Nanobody recognition of a mixed polar and nonpolar surface on an arrestin-like domain

A site in which nonpolar side chains lie among acids and bases poses a double problem: a binder must cover the nonpolar surface while leaving nearby charges either solvated or paired. Such a site, formed mostly by strands and partly by loops, occurs on the target considered here, an arrestin-like N-terminal domain-containing protein from Thermogutta sp. The binder is a nanobody (VHH) of 120 residues.

Target sequence: MEPTILVRLDSPRTTFQPGETLSGEFRLEGATREQLRAVELSVLWYTDGKGDQDLHVRHFERWAPETGDVIIPGRAFRFSTVLPKSPLSYDGLILRIRWCLRLRVFLKEGGEVHEEIPFRLGRTAPARVKLA

Starting nanobody: DVQLVESGGGLVQPGGSLRLSCAASGDILRILLMGWYRQAPGKQRELVATILNDDDIKYADSVKGRFTISRDNAKNTVYLQMNSLRPEDTAVYYCNALVLKRGRYDDLYWGQGTLVTVSS

Structure prediction before any mutation:
């Protein structure tokens, strides 16, 4: 049975300003402690479009038994990070910059489940002409 | 795939210094972070220091002021300068790296470790 990842942001917004704190909690349901190998939390941005695809991590946390962490299913785990000044989210015609909070849960038997919570950093003016 | 190779471990007297290196090679688009951990006999592996590709750095309290992490992006290499070494710093030191491979797929890799012994 695959675990379910439940995420709740302290602020239920989808748009944040540079320098704001992104915080909240997550919990895992539907798995036993013995099934879990590791949990990773990332706050990241990536490019999407015709250019080279790129990804940058601005906040990273990992919980794993090999580093002495106790992963308890059903328990809320808190996270908090200050969002940077750049890059802002961007929805251009050729290039897009997207932000998300990502949780990855790795299983001892192999495999993983993940959850991505998209958000915007800053405000972007819409493109004047929408092209296909 | 991706390989991490640590070097620079050895035997040193208390108060001495060592510099560890860890070079990453293989299918690497970008290194997202690198870090150092250590594991003393009979203990769990613990964080020593991490550095993100934007040079955001974290240290364990037990090493602050004595150890310095740095990186050379051109060589995909992370360093740990260890000064004022003490017997309790004796451990196998491991590096790790979160590596972005083609696309949006990133994975964490570990090196095999290098032994540091601080003893009279």
């Amino acid at each position: 049975m695959e675990p379910t990842i439940l995420v709740r942001l302290d602020s239920p917004r989808t748009t944040f300003q540079p320098g704001e704190t992104l915080s909240g909690e997550f919990r895992l349901e539907g798995a036993t402690r013995e099934q879990l190998r590791a949990v990773e939390l990332s706050v990241l941005w990536y490019t999407d479009g015709k250019g080279d695809q790129d990804l940058h991590v601005r906040h990273f946390e990992r919980w794993a038994p090999e580093t002495g962490d106790v992963i308890i299913p059903g328990r809320a785990f808190r996270f908090s990070t200050v969002l940077p000044k750049s890059p802002l989210s961007y929805d251009g015609l050729i290039l897009r910059i997207r932000w998300c909070l990502r949780l990855r849960v790795f299983l001892k038997e192999g495999g993983e489940v993940h959850e991505e919570i998209p958000f915007r950093l800053g405000r972007t003016a819409p493109a004047r002409v929408k092209l296909a | 795939d991706v390989q991490l190779v640590e070097s620079g471990g050895g035997l040193v007297q208390p108060g001495g210094s060592l510099r560890l290196s860890c070079a990453a090679s293989g299918d690497i688009l970008r290194i997202l972070l690198m870090g150092w951990y250590r594991q003393a006999p009979g203990k769990q592996r613990e964080l020593v220091a991490t550095i993100l590709n934007d040079d955001d750095i974290k240290y364990a309290d037990s090493v602050k002021g004595r150890f310095t992490i740095s990186r050379d992006n051109a060589k995909n290499t992370v360093y740990l300068q260890m000064n004022s070494l003490r017997p309790e710093d004796t451990a196998v030191y491991y590096c790790n790296a979160l590596v972005l491979k083609r696309g949006r797929y990133d994975d964490l890799y570990w090196g095999q470790g290098t032994l540091v012994t601080v003893s009279s």

Residues are numbered sequentially along each chain, not by an antibody scheme. All structures are modelled, and the effects on binding are estimates that no experiment has tested.

In the starting model, binder L32, L33, L98 and L100 cover target L55, V57 and F60. Around them, binder R30, D54, R104, D106 and D107 form salt bridges, while the framework meets the target loop at E66, T67 and G68. Each variant is built on and compared with the parent, the best design up to that point.

1. Incorporating L100W is predicted to leave affinity essentially unaltered. In CDR3, the leucine rests on target L55, and the larger tryptophan reaches Q53 as well. Contacts appear elsewhere, including a salt bridge from binder D56 to target R58, but binder R104 loses its hold on target Y46, Q53 and E116. Gains and losses may cancel, and the parent is retained.

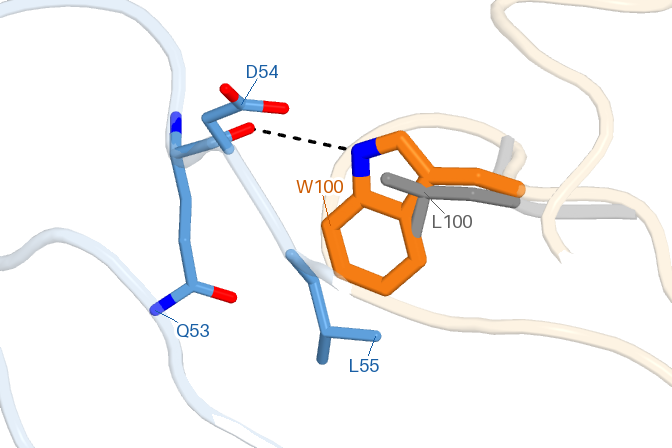
L100W, with the old side chain in gray, the new one in orange, and target Q53, D54 and L55 in blue. Only one of the repeated predictions is pictured each time, with dashes for its possible hydrogen bonds; the text counts only contacts that most of the models share.

2. When L32R is tried, modelled binding drops sharply. This CDR1 leucine lies against target L55 and V57, whereas the arginine variant cannot be placed reliably on the target. A long, charged side chain plausibly suits these nonpolar neighbours poorly.

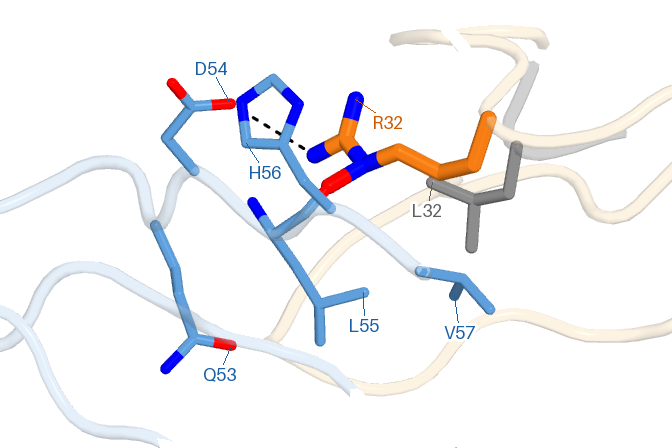
L32R beside target Q53, D54, L55, H56 and V57.

3. With L32Y, affinity for the target will probably decrease greatly. The tyrosine keeps the leucine's contacts with target L55 and V57, adds H56, and hydrogen bonds to the L55 backbone. These richer contacts do not explain the loss, although the ring may fit less comfortably than leucine.

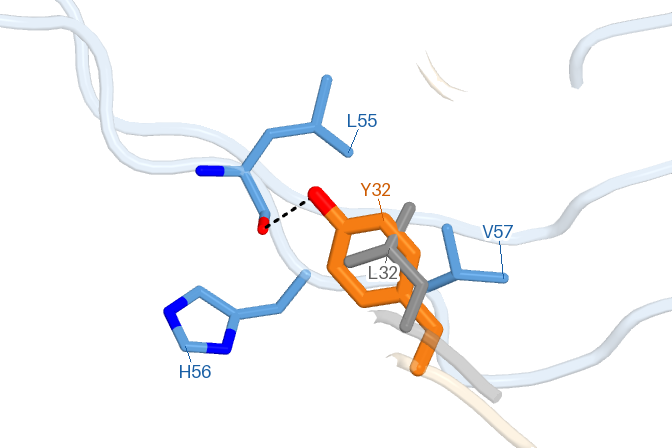
L32Y beside target L55, H56 and V57.

4. Under L98W, predicted affinity goes down steeply. The parent's CDR3 leucine sits against target F60, and no dependable binding mode emerges with tryptophan. Both residues are hydrophobic, so size or shape is the likelier difficulty.

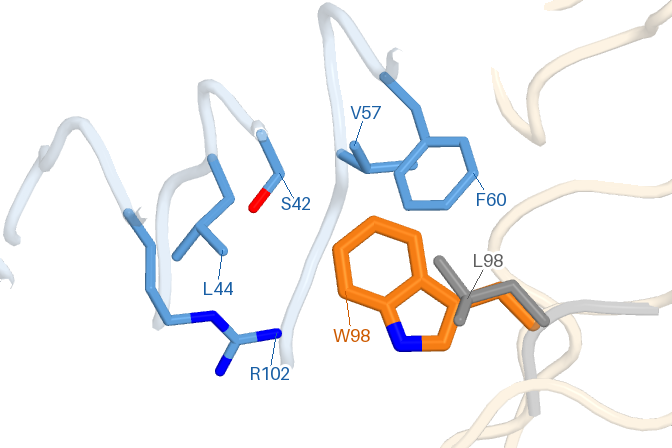
L98W with target S42, L44, V57, F60 and R102.

5. If R30Q, L33W, R104Y and L108G are engineered into the binder, the target is expected to find it a far looser partner. In the parent, the arginines of CDR1 and CDR3 pair with target D54 and E116, while binder L33 and L108 touch target F60 and R62, respectively. The variant's complex is too uncertain to interpret. Removing charges while reshaping nonpolar contacts may be costly, but no single substitution can be blamed.

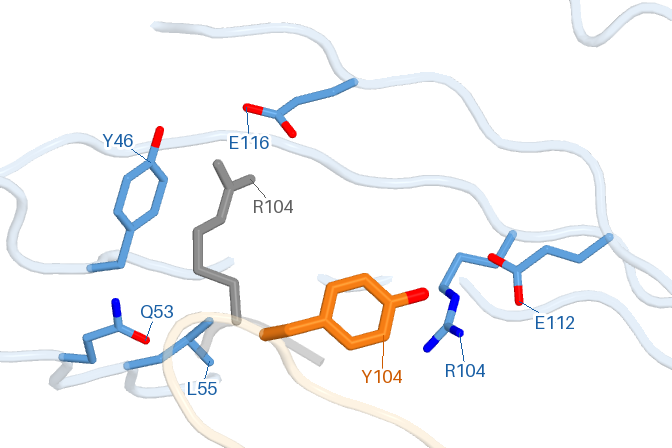
Binder R104Y with target Y46, Q53, L55 and E116.

6. Incorporating R30T, L32I, L52Y and R104L is predicted to reduce affinity severely. Binder T30 has no lasting contact and L104 lies on target Q53 and L55, so the salt bridges to target D54 and E116 are gone. Binder I32 keeps the leucine's partners, while Y52 in CDR2 exchanges target R58 for V57 and a hydrogen bond to the F60 backbone. The lost ion pairs may contribute, though the effects cannot be separated.

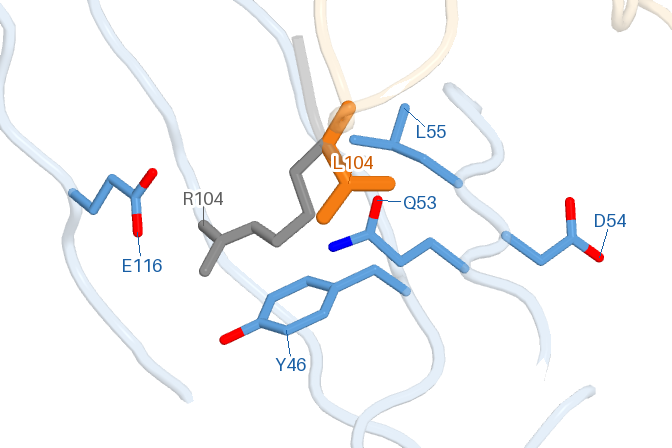
Binder R104L with target Y46, Q53, D54, L55 and E116.

7. When L108I is tried, binding holds roughly steady in the model. This CDR3 position keeps its contact with target R62 and gains F60, and framework W110 meets target T67. Binder R104, however, loses its salt bridge to target E116. Either aliphatic shape appears acceptable, and the substitution is not carried forward.

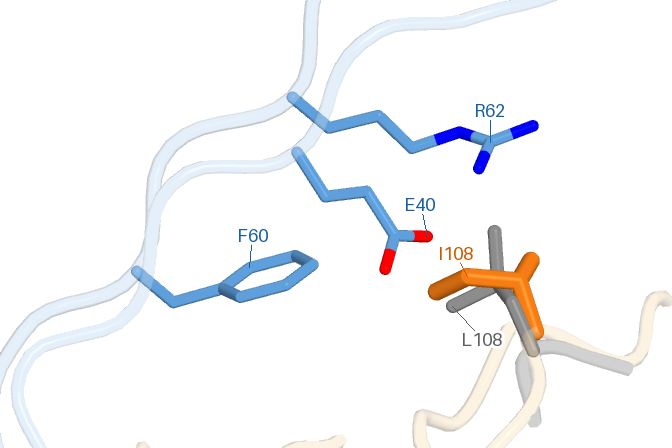
L108I beside target E40, F60 and R62.

8. With L52I, affinity is expected to increase. The CDR2 leucine lies against target R58, whereas isoleucine only grazes V57, R58 and F60. The salt bridge from binder D54 to target R58 also disappears, as does the packing of binder R104 against target Y46. The contacts therefore do not account for the improvement. This variant becomes the parent.

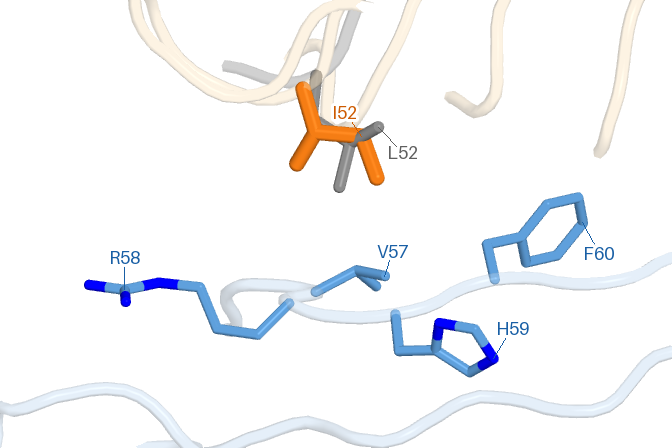
L52I beside target V57, R58, H59 and F60.

9. Under L98T, computed affinity goes down markedly. The shorter, more polar threonine scarcely reaches target F60, which leucine covers. Binder I52 now meets that ring, but binder D107 loses its salt bridge to target R104. Together with the tryptophan result, this suggests that position 98 needs a nonpolar side chain of closely matched size.

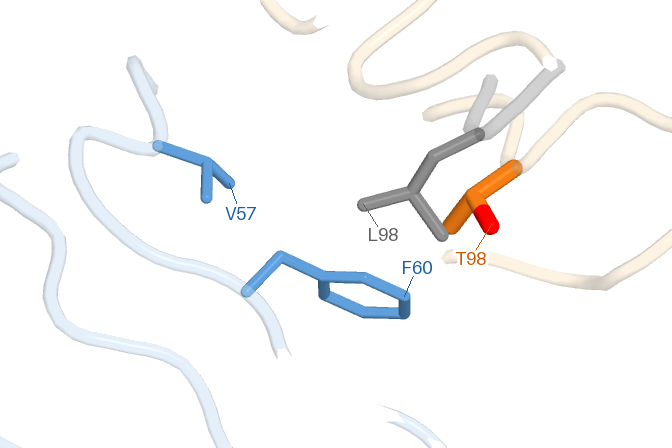
L98T beside target V57 and F60.

10. If L32Y is introduced into the parent now carrying I52, the predicted result is again a much looser partner. Tyrosine once more adds target H56 and a hydrogen bond to the L55 backbone, while binder L100 loses contact with target L55. The same outcome in both backgrounds suggests that the extra bond cannot repay the loss of leucine's fit.

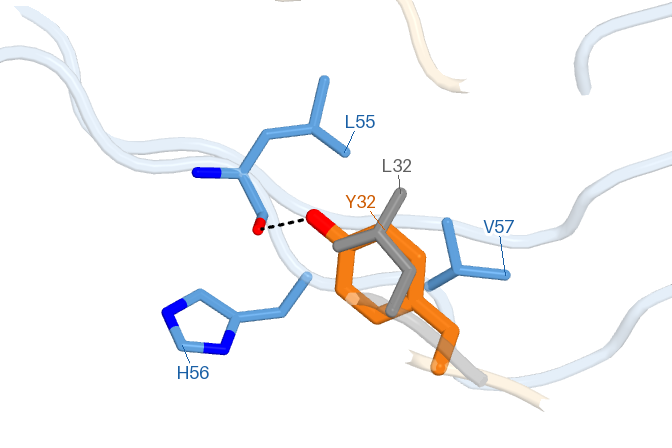
L32Y in the I52 background, with target L55, H56 and V57.

11. Incorporating N53R, L98S, R102L and Y105W is expected to reduce affinity greatly. In the parent, binder N53 in CDR2 and R102 and Y105 in CDR3 make only glancing contacts, whereas L98 rests on target F60. No trustworthy complex is obtained for the variant. Serine at 98 is a reasonable suspect given the threonine result, but the other substitutions may also matter.

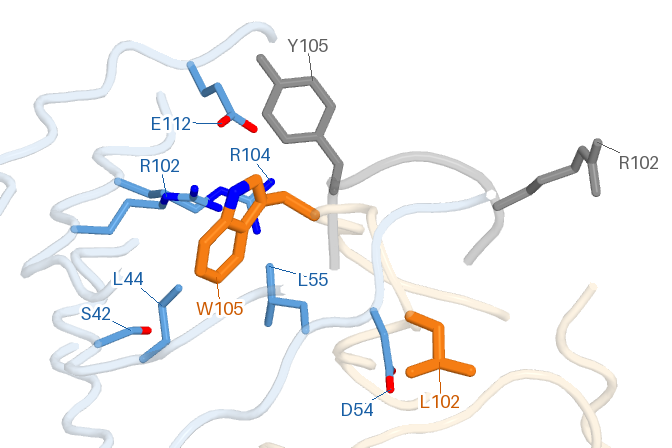
Binder Y105W and R102L with target S42, L44, D54, L55, R102, R104 and E112.

12. When R30K, L100W, D106W and L108F are tried together, modelled binding rises. Binder D106 in CDR3 pairs with target R102 and R104 but sits near the like charge of E40. Tryptophan gives up those salt bridges, hydrogen bonds to target E40, and spreads over S42, L44, V57 and F60, retaining the backbone hydrogen bond to target R104. Binder K30 preserves the salt bridge to target D54 and hydrogen bonds to H56 and the L55 backbone. Binder W100 extends from target L55 to Q53 and D54, and binder F108 adds target F60 to R62. Elsewhere, binder D56 and K58 engage target R58 and H59, respectively, while binder D107 loses its salt bridge. Broader nonpolar burial and relief of repulsion plausibly help, although no substitution can be credited individually, and L100W alone was neutral earlier. All four pass into the new parent.

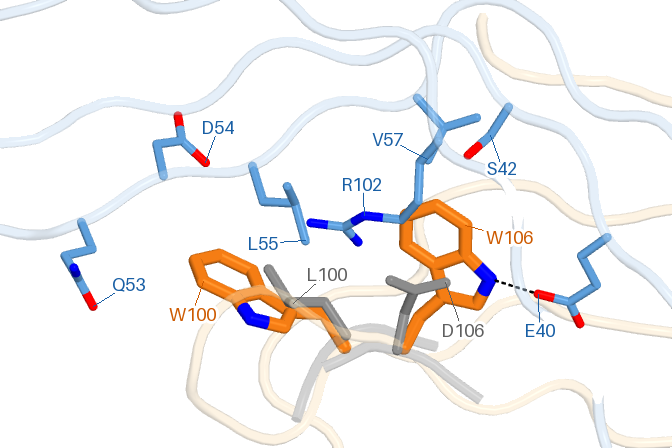
D106W and L100W with target E40, S42, Q53, D54, L55, V57 and R102.

13. With F108Y, affinity will probably stay about where it is. Both rings lie against target F60 and R62, and the added hydroxyl finds no hydrogen-bonding partner on the target. The parent keeps phenylalanine.

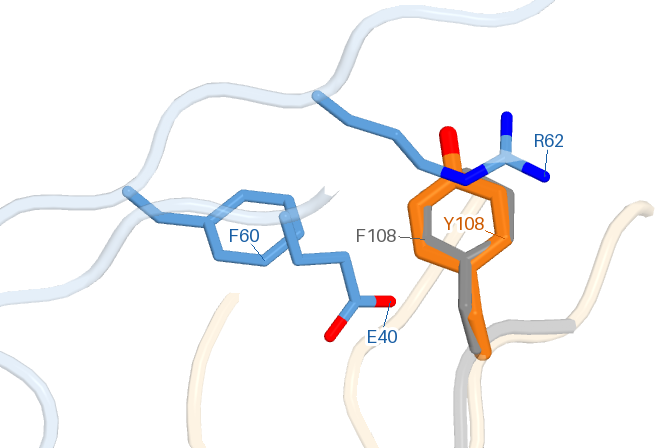
F108Y beside target E40, F60 and R62.

14. Under F108D, predicted affinity goes down. Aspartate forms a salt bridge with target R62, but abandons F60 and brings negative charge close to E40. Binder D56 and K58 also lose their polar links to target R58 and H59. An ion pair made beside a like charge seems a poor exchange for nonpolar packing.

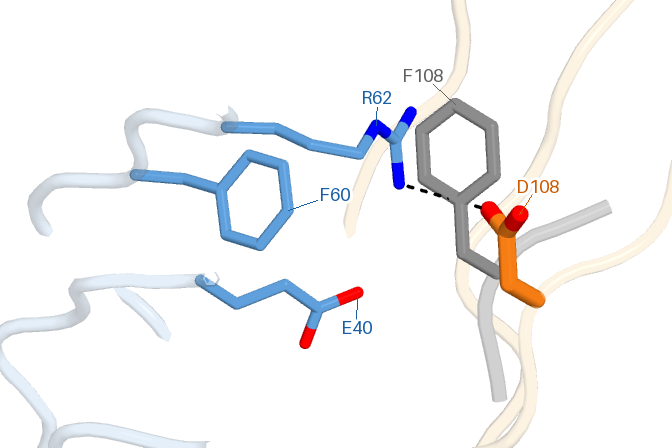
F108D beside target E40, F60 and R62.

15. If L32I is engineered into the parent, the target is predicted to find it a looser partner. Isoleucine still touches target L55 and V57, but binder I52, D56 and K58 lose their contacts with target R58 and H59. Branching nearer the backbone may shift how the binder sits, at the expense of CDR2.

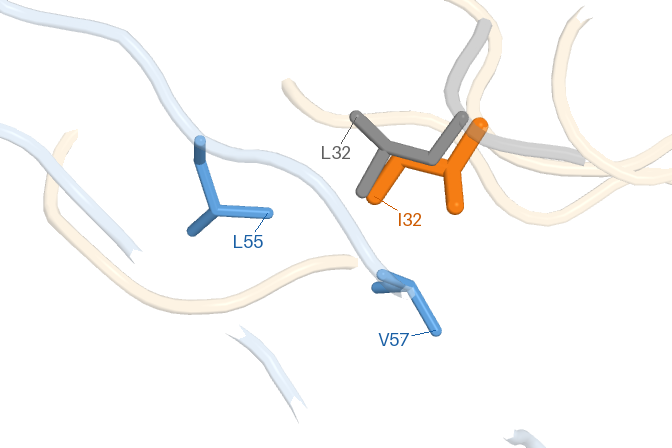
L32I beside target L55 and V57.

16. Incorporating L98Y is predicted to reduce affinity sharply. Leucine in this parent touches both target V57 and F60, whereas tyrosine keeps only F60, and the CDR2 contacts with target R58 and H59 are again lost. As with tryptophan, an aromatic ring appears to be a poor match for the space.

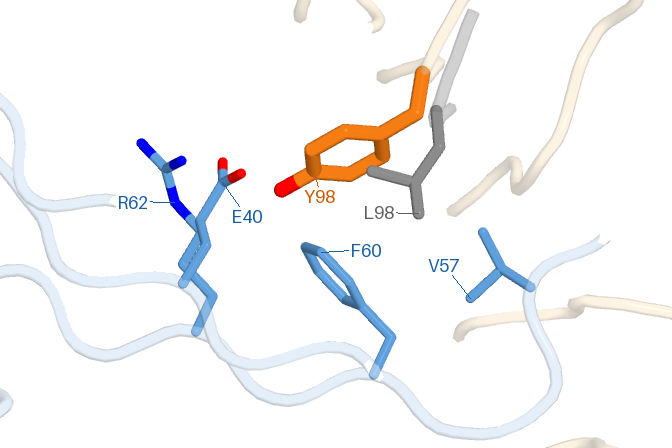
L98Y with target E40, V57, F60 and R62.

17. When L32E, L98I, G103I and R104K are tried together, binding drops steeply in the model. The parent's leucines cover target L55, V57 and F60, while in CDR3 its G103 skims target Q53 and its R104 hydrogen bonds to target Y46. The variant has no reliable placement, so its contacts are unknown. A charge at position 32 is a plausible cause, but is not isolated here.

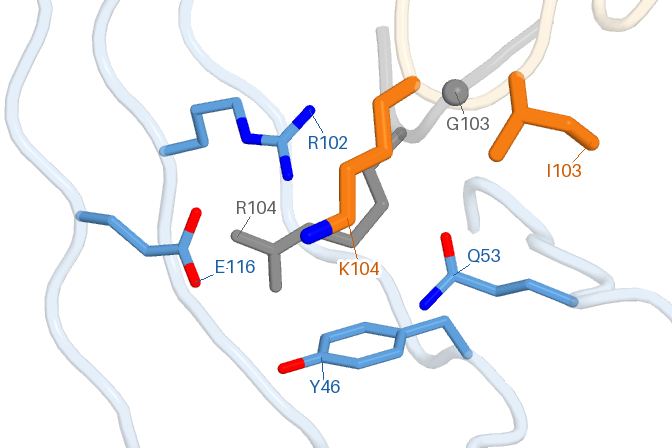
Binder R104K and G103I with target Y46, Q53, R102 and E116.

The best design overall is variant 12, which carries R30K, L52I, L100W, D106W and L108F. It is predicted to bind far better than the starting nanobody, and its interface is modelled with confidence.

Final sequence: DVQLVESGGGLVQPGGSLRLSCAASGDILKILLMGWYRQAPGKQRELVATIINDDDIKYADSVKGRFTISRDNAKNTVYLQMNSLRPEDTAVYYCNALVWKRGRYWDFYWGQGTLVTVSS

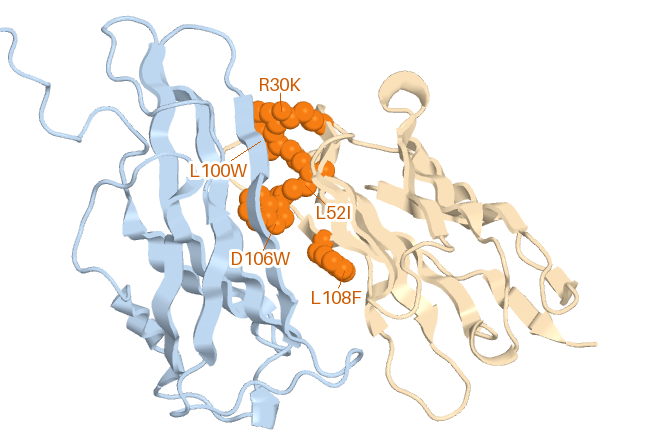
The whole final complex, with the target in pale blue, the binder in pale orange, and side chains that differ from the start as orange spheres.

The predictions favor a binder that covers target L55, V57 and F60 with closely fitted nonpolar side chains. Binder positions 32 and 98 are the most demanding of those examined, and both prefer leucine. Arginine, tyrosine and even isoleucine fare worse at 32, as do tryptophan, tyrosine and threonine at 98. Isoleucine is favored over leucine at 52, for reasons the contacts leave unclear.

Aromatic bulk is better placed at binder positions 100, 106 and 108. Tryptophans at 100 and 106 and phenylalanine at 108 are favored as a group with lysine at 30, and tyrosine serves about equally at 108. Around this core, the favored model keeps a positive charge at binder 30 facing target D54, binder D56 and K58 facing target R58 and H59, binder R104 against target Y46, and the framework against the target loop from E66 to G68. The changes to avoid, on these predictions, are altering the size, branching or polarity of binder L32 and L98, and trading nonpolar packing at 108 for an acid beside target E40.